# Design review: a nanobody against a Roseovarius DUF6497 family protein

The target is a DUF6497 family protein from Roseovarius: MSFLALPSVAEPVTLPSGGQVDLHEILTESGDDAKVTRLRYVTIGYAPDAAGQDSTLRDATFLCQNRALPILSQPTDGQTIIISLADRAAPFGVMDASVAQIFEVFTVRNDTCIWEAF

The starting nanobody, numbered sequentially rather than by an antibody scheme, is: EVQLVESGGGLVQPGGSLRLSCAASGYTFGIDKMGWYRQAPGKGREFVAAIEWSGSTIYADSVKGRFTISRDNSKNTVYLQMNSLRAEDTAVYYCAARGFFSVVRSYWGQGTQVTVSS

Backbone model:
Amino acid sequence: MSFLALPSVAEPVTLPSGGQVDLHEILTESGDDAKVTRLRYVTIGYAPDAAGQDSTLRDATFLCQNRALPILSQPTDGQTIIISLADRAAPFGVMDASVAQIFEVFTVRNDTCIWEAF
Amino acid sequence: EVQLVESGGGLVQPGGSLRLSCAASGYTFGIDKMGWYRQAPGKGREFVAAIEWSGSTIYADSVKGRFTISRDNSKNTVYLQMNSLRAEDTAVYYCAARGFFSVVRSYWGQGTQVTVSS
């Protein structure tokens, strides 16, 4: 259709809640059972664990559906996408109580992010 | 690993109340979200409520205003106070928990029966 436009440097994303986030890191893990892709976002100017859970779930769902799926280009049914929101960058796998963060898990089905509460 | 043990189920009349408890034991480091699903006969599992380590809660629309979830982090225990019970709340209620480090570390209890009947 058109020539390939390379993604620019990660642009801030404005969330349905009105907050903004930057994509900090993408981690992809392939196990025996399923592909897992983690998109780690850093918020600009708000703490994600202080926002109402309904608002945060709406924001994470938006990111999964409108950013993660397009970035993956060919997501596979049954694939897991994890959206995390943190108030600052932190090393993956380190629980640091001074970092305000949440994450939500989605399963991809028919190009749709289906929320997994647990 | 982590084990979840539910209690508090039973038979109650419409309009009545029950309080479910679920205690996590074993290696509980990294559990950041606990909550409940339920499954009625012949139906799939339905999300009921969740509570994060921070105390932030989310409820299914069908239970908002009637159910209250809470947790005691010192006991790794989550509670579900169910008020104004209706026949449609009849189900097996499953405790669930999620680990911060891995999506594959979701934990499930064996369930407790709640029956709302005249």

Every structure and binding outcome here is a computed prediction, not a measurement.

## G35N

Binder G35, in CDR1, only grazes target F118. With G35N in place, predicted binding falls. The mutant has no reliable modelled pose, so its contacts are unknown, but adding a side chain here may crowd the space that F118 occupies. Glycine stays.

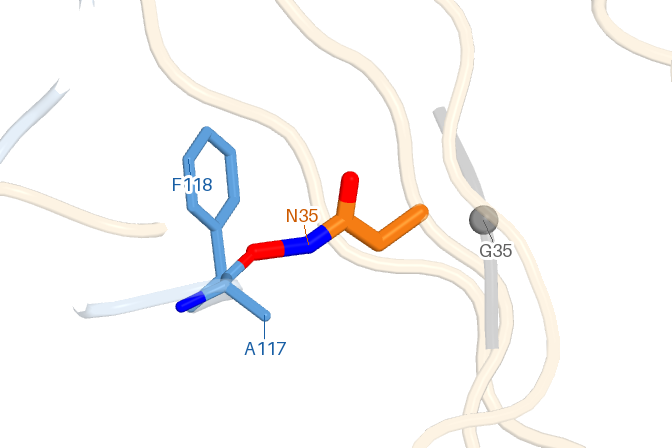
G35N beside target A117 and F118, with the old side chain gray, the new one orange and target residues blue. Throughout, dashed lines are the polar contacts of just the one model drawn; the text counts only contacts that most of the models share.

## V103Y

Binder V103, in CDR3, rests against target I82. V103Y is predicted to weaken the interaction with the target. No dependable structure shows where the tyrosine goes, though its large ring may fit poorly where the compact valine sits. The change is dropped.

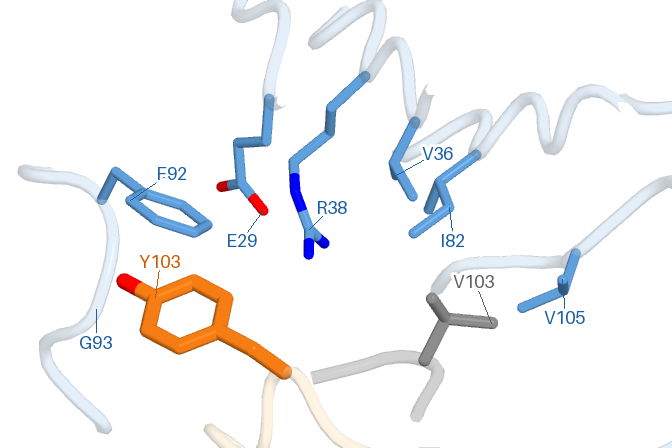
V103Y in overlay, with target residues including R38, I82, F92 and V105.

## G35Y and G99V

Two binder glycines gain side chains: G35 in CDR1, which brushes target F118, and G99 in CDR3, which brushes target F103. If both changes are made, the binder is expected to bind worse. Its placement is uncertain. Added bulk or reduced backbone freedom at either position could be responsible, and neither change is kept.

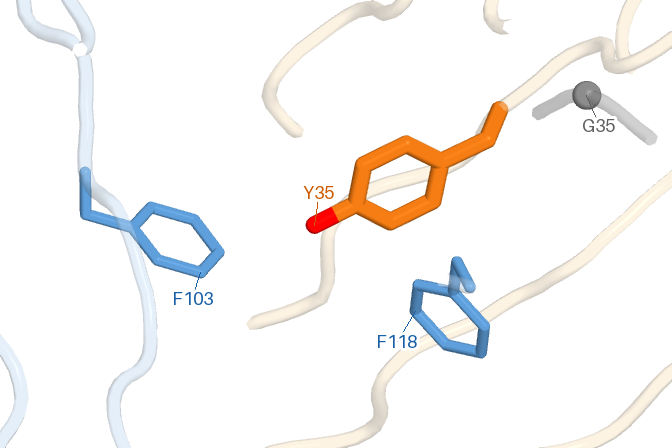
G35Y with target F103 and F118.

## R98K and S106F

In CDR3, binder R98 hydrogen-bonds to the backbone of target F103, lies against F103 and F118, and forms a salt bridge with E104. Binder S106 just reaches target F118. This mutant is predicted to bind more loosely than the best design so far and is set aside. Its contacts are unresolved. Lysine keeps the charge but lacks arginine's flat hydrogen-bonding group, while phenylalanine adds bulk, and either could matter.

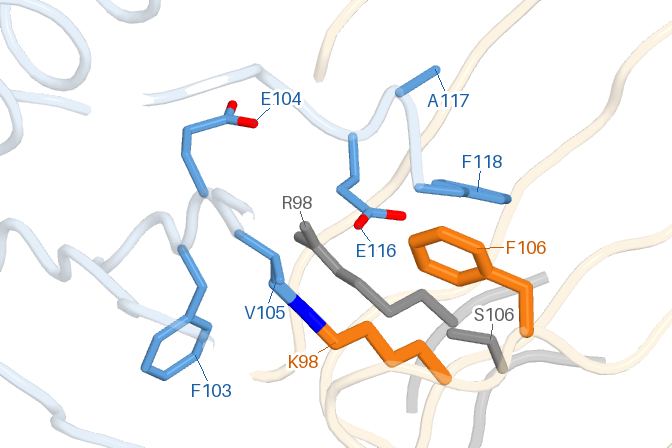
R98K and S106F with target residues including F103, E104 and F118.

## S106Y

Here binder S106, at the edge of target F118, changes alone. For the S106Y mutant, predicted affinity declines. The model cannot place it with confidence, but the result suggests that a large aromatic ring is unwelcome at this end of CDR3. Serine stays.

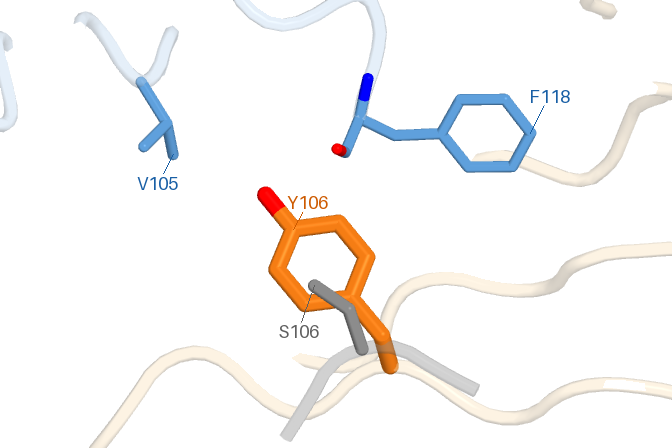
S106Y with target V105 and F118.

## I58V

Binder I58, in CDR2, sits against target Q53 and W115. Under I58V, computed affinity goes down. No trustworthy pose emerges. Valine is one carbon smaller and may fill the space beside W115 less well. The starting nanobody remains the best design so far.

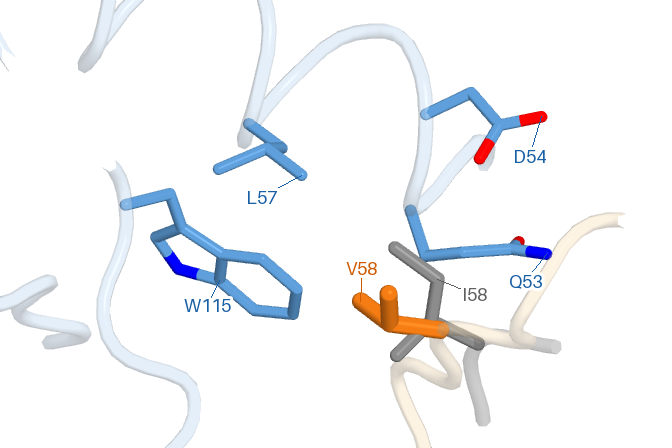
I58V with target Q53, D54, L57 and W115.

## F100L and V103P

In CDR3, binder F100 contacts target M95 and F103, and binder V103 contacts target I82. With F100L and V103P in place, predicted binding rises, and both changes are carried forward.

L100 still touches target F103, and its backbone hydrogen-bonds to target R38. P103 makes no lasting contact. Nearby, binder R98 shifts its packing from target F103 to V105, and binder F101 gains target F92. A smaller side chain and a stiffer backbone may let the loop seat differently, but neither change can be credited alone.

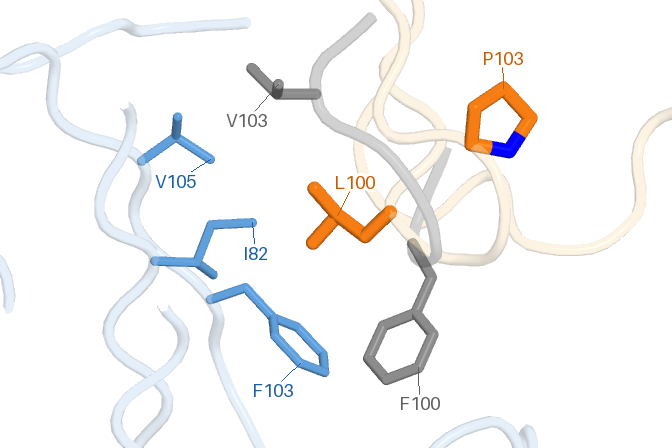
F100L and V103P in overlay, with target I82, F103 and V105.

## I58D and R98F

Binder I58 contacts target Q53 and W115. Binder R98 now lies against target V105 and F118 while hydrogen-bonding to the F103 backbone. Together, I58D and R98F greatly weaken the predicted interaction, and both are dropped. The new contacts cannot be assigned. A charge beside the target's tryptophan could be costly, as could a rigid ring in place of the flexible arginine.

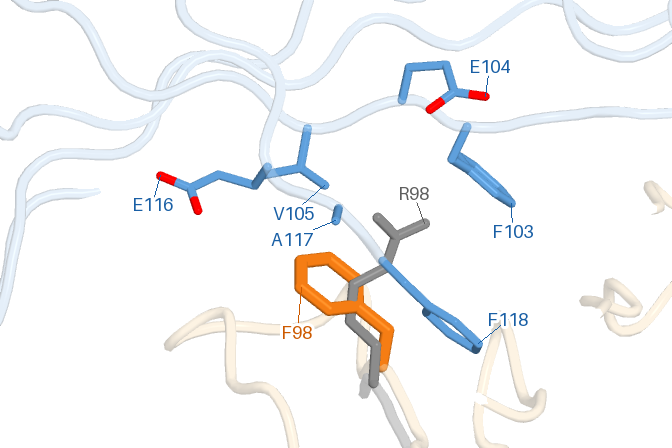
R98F with target residues including F103, V105 and F118.

## F101M and S106Q

In CDR3, binder F101 covers target F92, G93 and M95, and binder S106 now hydrogen-bonds to the backbone of target F118. If F101M and S106Q are made, the binder is expected to bind worse. Without a reliable pose, the loss of a flat packing surface and the disruption of serine's hydrogen bond are both plausible causes. Neither change is kept.

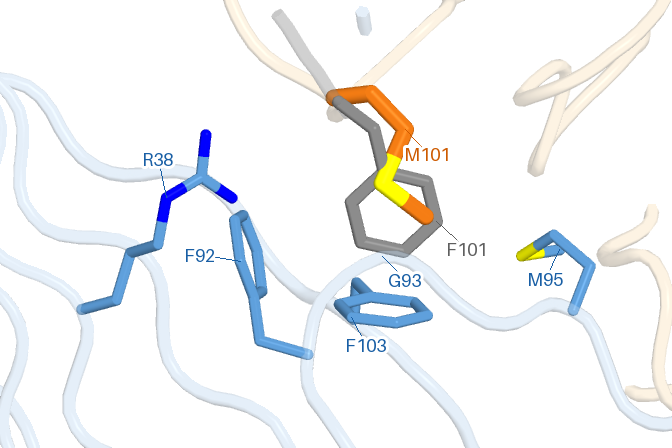
F101M with target R38, F92, G93, M95 and F103.

## F101W

Binder F101, against target F92, G93 and M95, takes a larger ring. The mutant is predicted to bind on par with the best design so far, and phenylalanine stays.

W101 keeps those contacts and adds target F103. Binder R98 gains a hydrogen bond to the backbone of target E116, and binder L100 gains target I82 and V105, while binder V104 loses I82. The site seems to have room for tryptophan, but the extra contacts bring no clear predicted benefit.

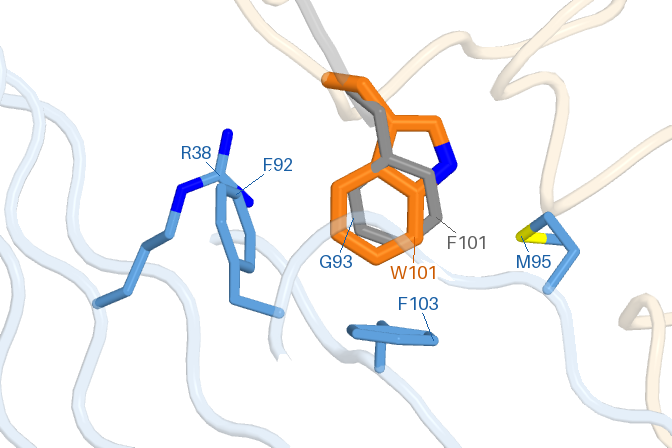
F101W with target R38, F92, G93, M95 and F103.

## R98V

Binder R98, which hydrogen-bonds to the backbone of target F103 and touches V105 and F118, becomes short and nonpolar. For the R98V mutant, predicted affinity holds steady, and the change is not adopted.

V98 touches only target F118. Binder S102 gains a hydrogen bond to target E29, while binder I58 loses target Q53 and binder S106 loses its bond to F118. Arginine's charge and reach therefore appear dispensable in this design.

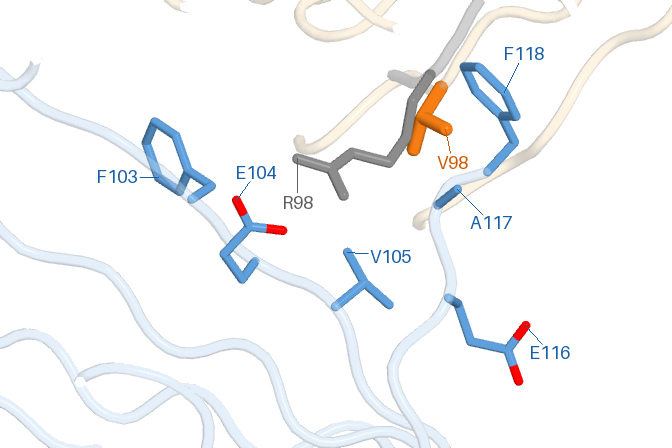
R98V with target residues including F103, V105 and F118.

## F29I

Binder F29, in CDR1, leans on target M95. Under F29I, computed affinity is about the same. I29 has no persistent target contact, which suggests that the ring's contact with M95 contributes little. F29 is retained.

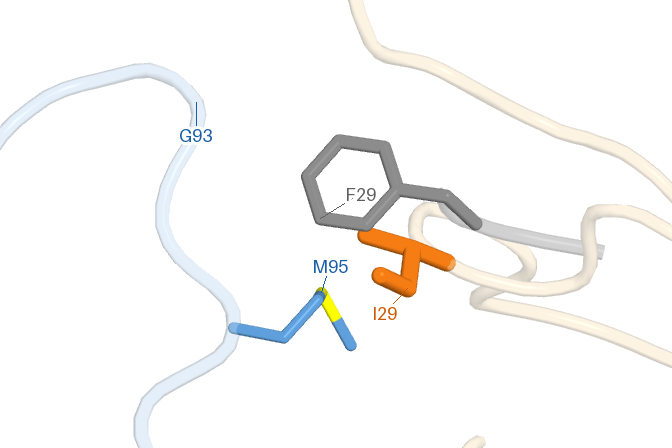
F29I with target G93 and M95.

## E52Q

Binder E52, in CDR2, touches target I102 and lies near the negative charge of target E104. With E52Q in place, predicted binding rises, and the change joins F100L and V103P.

Q52 keeps the I102 contact and hydrogen-bonds to target E104 and the backbone of target F103. Glutamine has nearly the shape of glutamate but is neutral and can donate hydrogen bonds, so it probably turns a repulsion into an attraction without disturbing the packing.

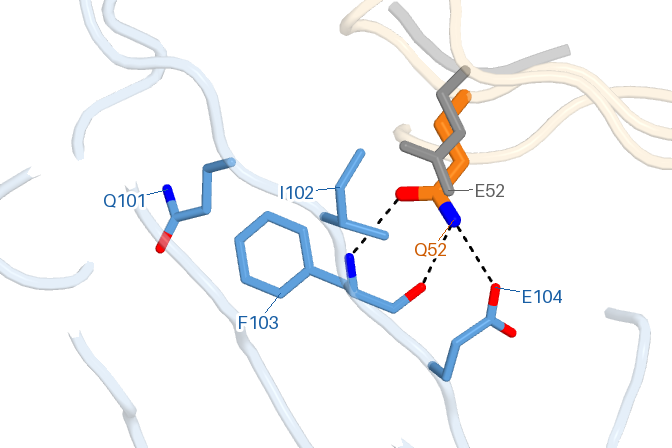
E52Q with target Q101, I102, F103 and E104.

## G35S and S106N

Binder G35 skims target F118, and binder S106 hydrogen-bonds to that residue's backbone. G35S and S106N together are predicted to weaken the interaction sharply, and both are discarded. The model settles on no convincing pose. Even small additions may be hard to fit around F118, though the two effects cannot be separated.

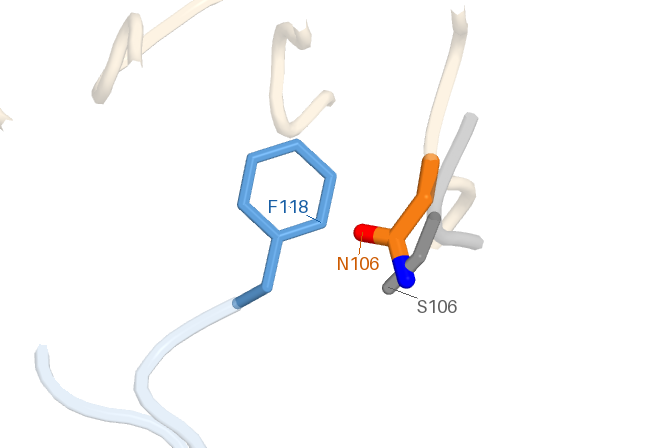
S106N with target F118.

## G35P and F101W

This mutant puts proline at binder G35, next to target F118, and tryptophan at binder F101, against target F92, G93 and M95. If both changes are made, the binder is expected to bind far worse, so neither is kept. Its contacts are uncertain. F101W alone has little predicted effect in an earlier background, which casts suspicion on the proline: it restricts the backbone and removes a hydrogen-bond donor.

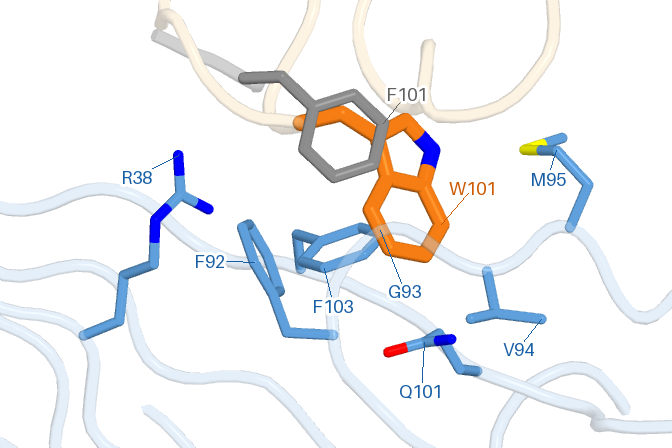
F101W with target residues including F92, G93, M95 and F103.

## W53S

Binder W53, in CDR2, lies against target M95. The W53S mutant is expected to bind about as tightly as the best design so far. S53 makes no consistent target contact, so this ring, like that of binder F29, seems to gain little from M95. Tryptophan stays.

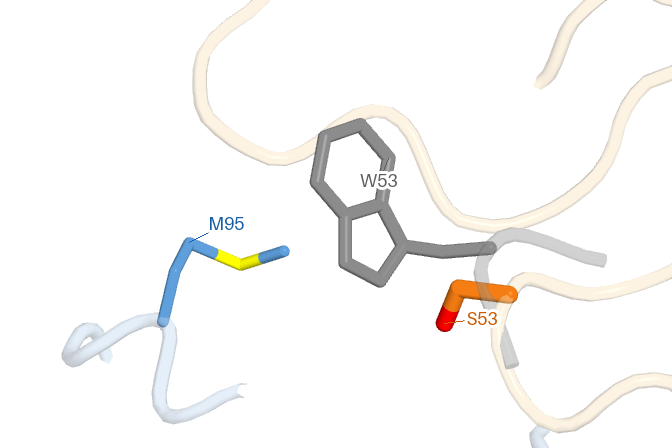
W53S with target M95.

## I31F

Binder I31, in CDR1, makes only glancing contact with target M95. For the I31F mutant, predicted affinity declines. F31 still hardly reaches M95, and binder L100 gains contact with target V105. These contacts do not explain the loss. The change is dropped.

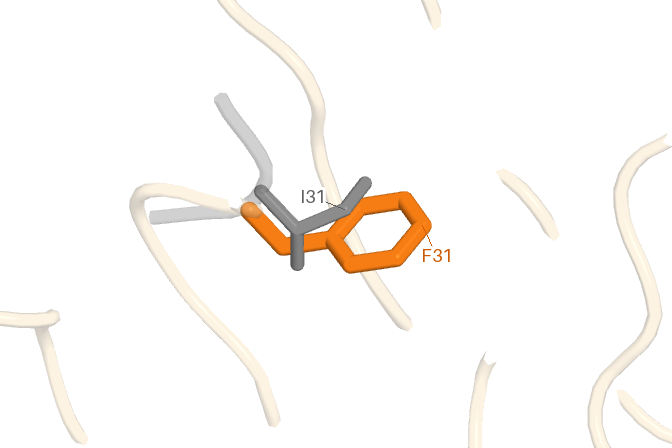
I31F, with no target residue close enough to be drawn.

## S54N and A96Q

Binder S54, in CDR2, lightly touches target A50, Q101 and I102, while binder A96, in CDR3, sits against target F118. Under S54N and A96Q, computed affinity goes down steeply, and neither change is kept. There is no reliable structure to inspect. A long polar glutamine could obstruct F118, but the asparagine may also contribute.

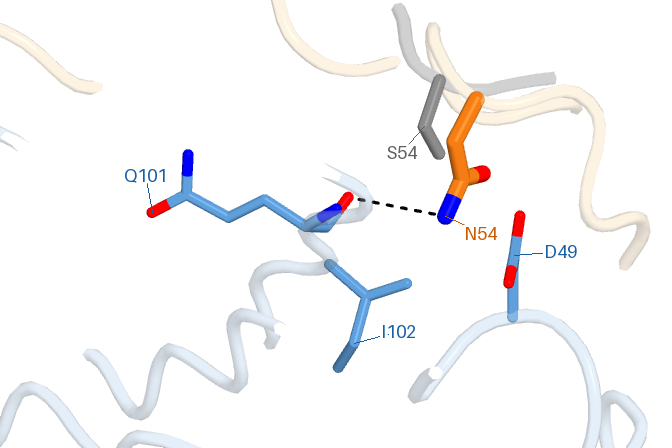
S54N with target D49, Q101 and I102.

## S102G

Binder S102, in CDR3, hydrogen-bonds to target E29 in the best design so far. With S102G in place, predicted binding rises, and the change is kept.

G102 instead hydrogen-bonds through its backbone to target R38, and binder L100 gains contact with target V105. Glycine permits backbone angles that serine disfavors, which may let the loop fit well enough to outweigh the lost bond.

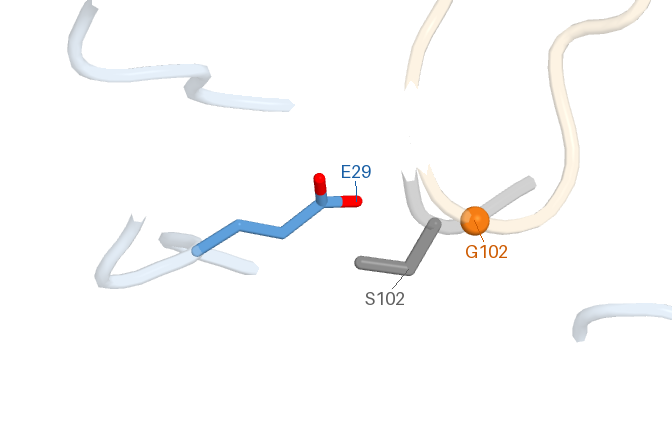
S102G with target E29.

## E52Q, F100L, S102G and V103P together

The best design overall carries these four changes: EVQLVESGGGLVQPGGSLRLSCAASGYTFGIDKMGWYRQAPGKGREFVAAIQWSGSTIYADSVKGRFTISRDNSKNTVYLQMNSLRAEDTAVYYCAARGLFGPVRSYWGQGTQVTVSS

It is predicted to bind far better than the starting nanobody, and its modelled interface is moderately confident.

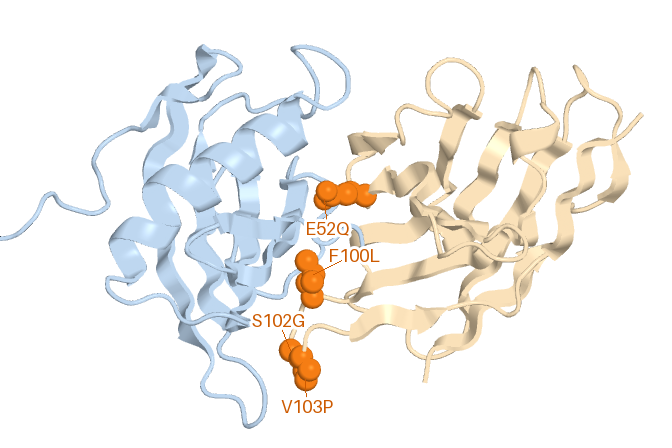
The whole final complex, with the target pale blue, the binder pale orange and the side chains that differ from the start as orange spheres.

## What the predictions favor

The predictions favor a close fit around the target's terminal F118. Binder K33, F47, A50, A96 and R98 surround it, and K33 also forms a salt bridge with target E104. Small residues look safest at binder positions 35, 96 and 106. Every mutant that enlarges one fares worse, although only G35N and S106Y are tested alone.

In CDR2, they favor a neutral hydrogen-bond donor over an acid at position 52, beside target E104. Position 58, which ends up against target L57 and W115, prefers isoleucine to the smaller valine. The final model also has polar contacts from binder S56, T57 and K64 to the target's D49, Q53 and D54 patch, but no change tests them.

In CDR3, they favor hydrophobic side chains on a loop whose backbone can reach target R38. Binder L100 meets target I82, F103 and V105, and an aromatic ring at 101 covers target F92, G93 and M95. Binder G102 and P103 probably contribute through loop shape.

Binder F29, W53 and R98 each accept a smaller replacement with little predicted effect. The predictions argue against aromatic bulk at binder positions 31, 103 and 106, and against giving up the glycine at 35.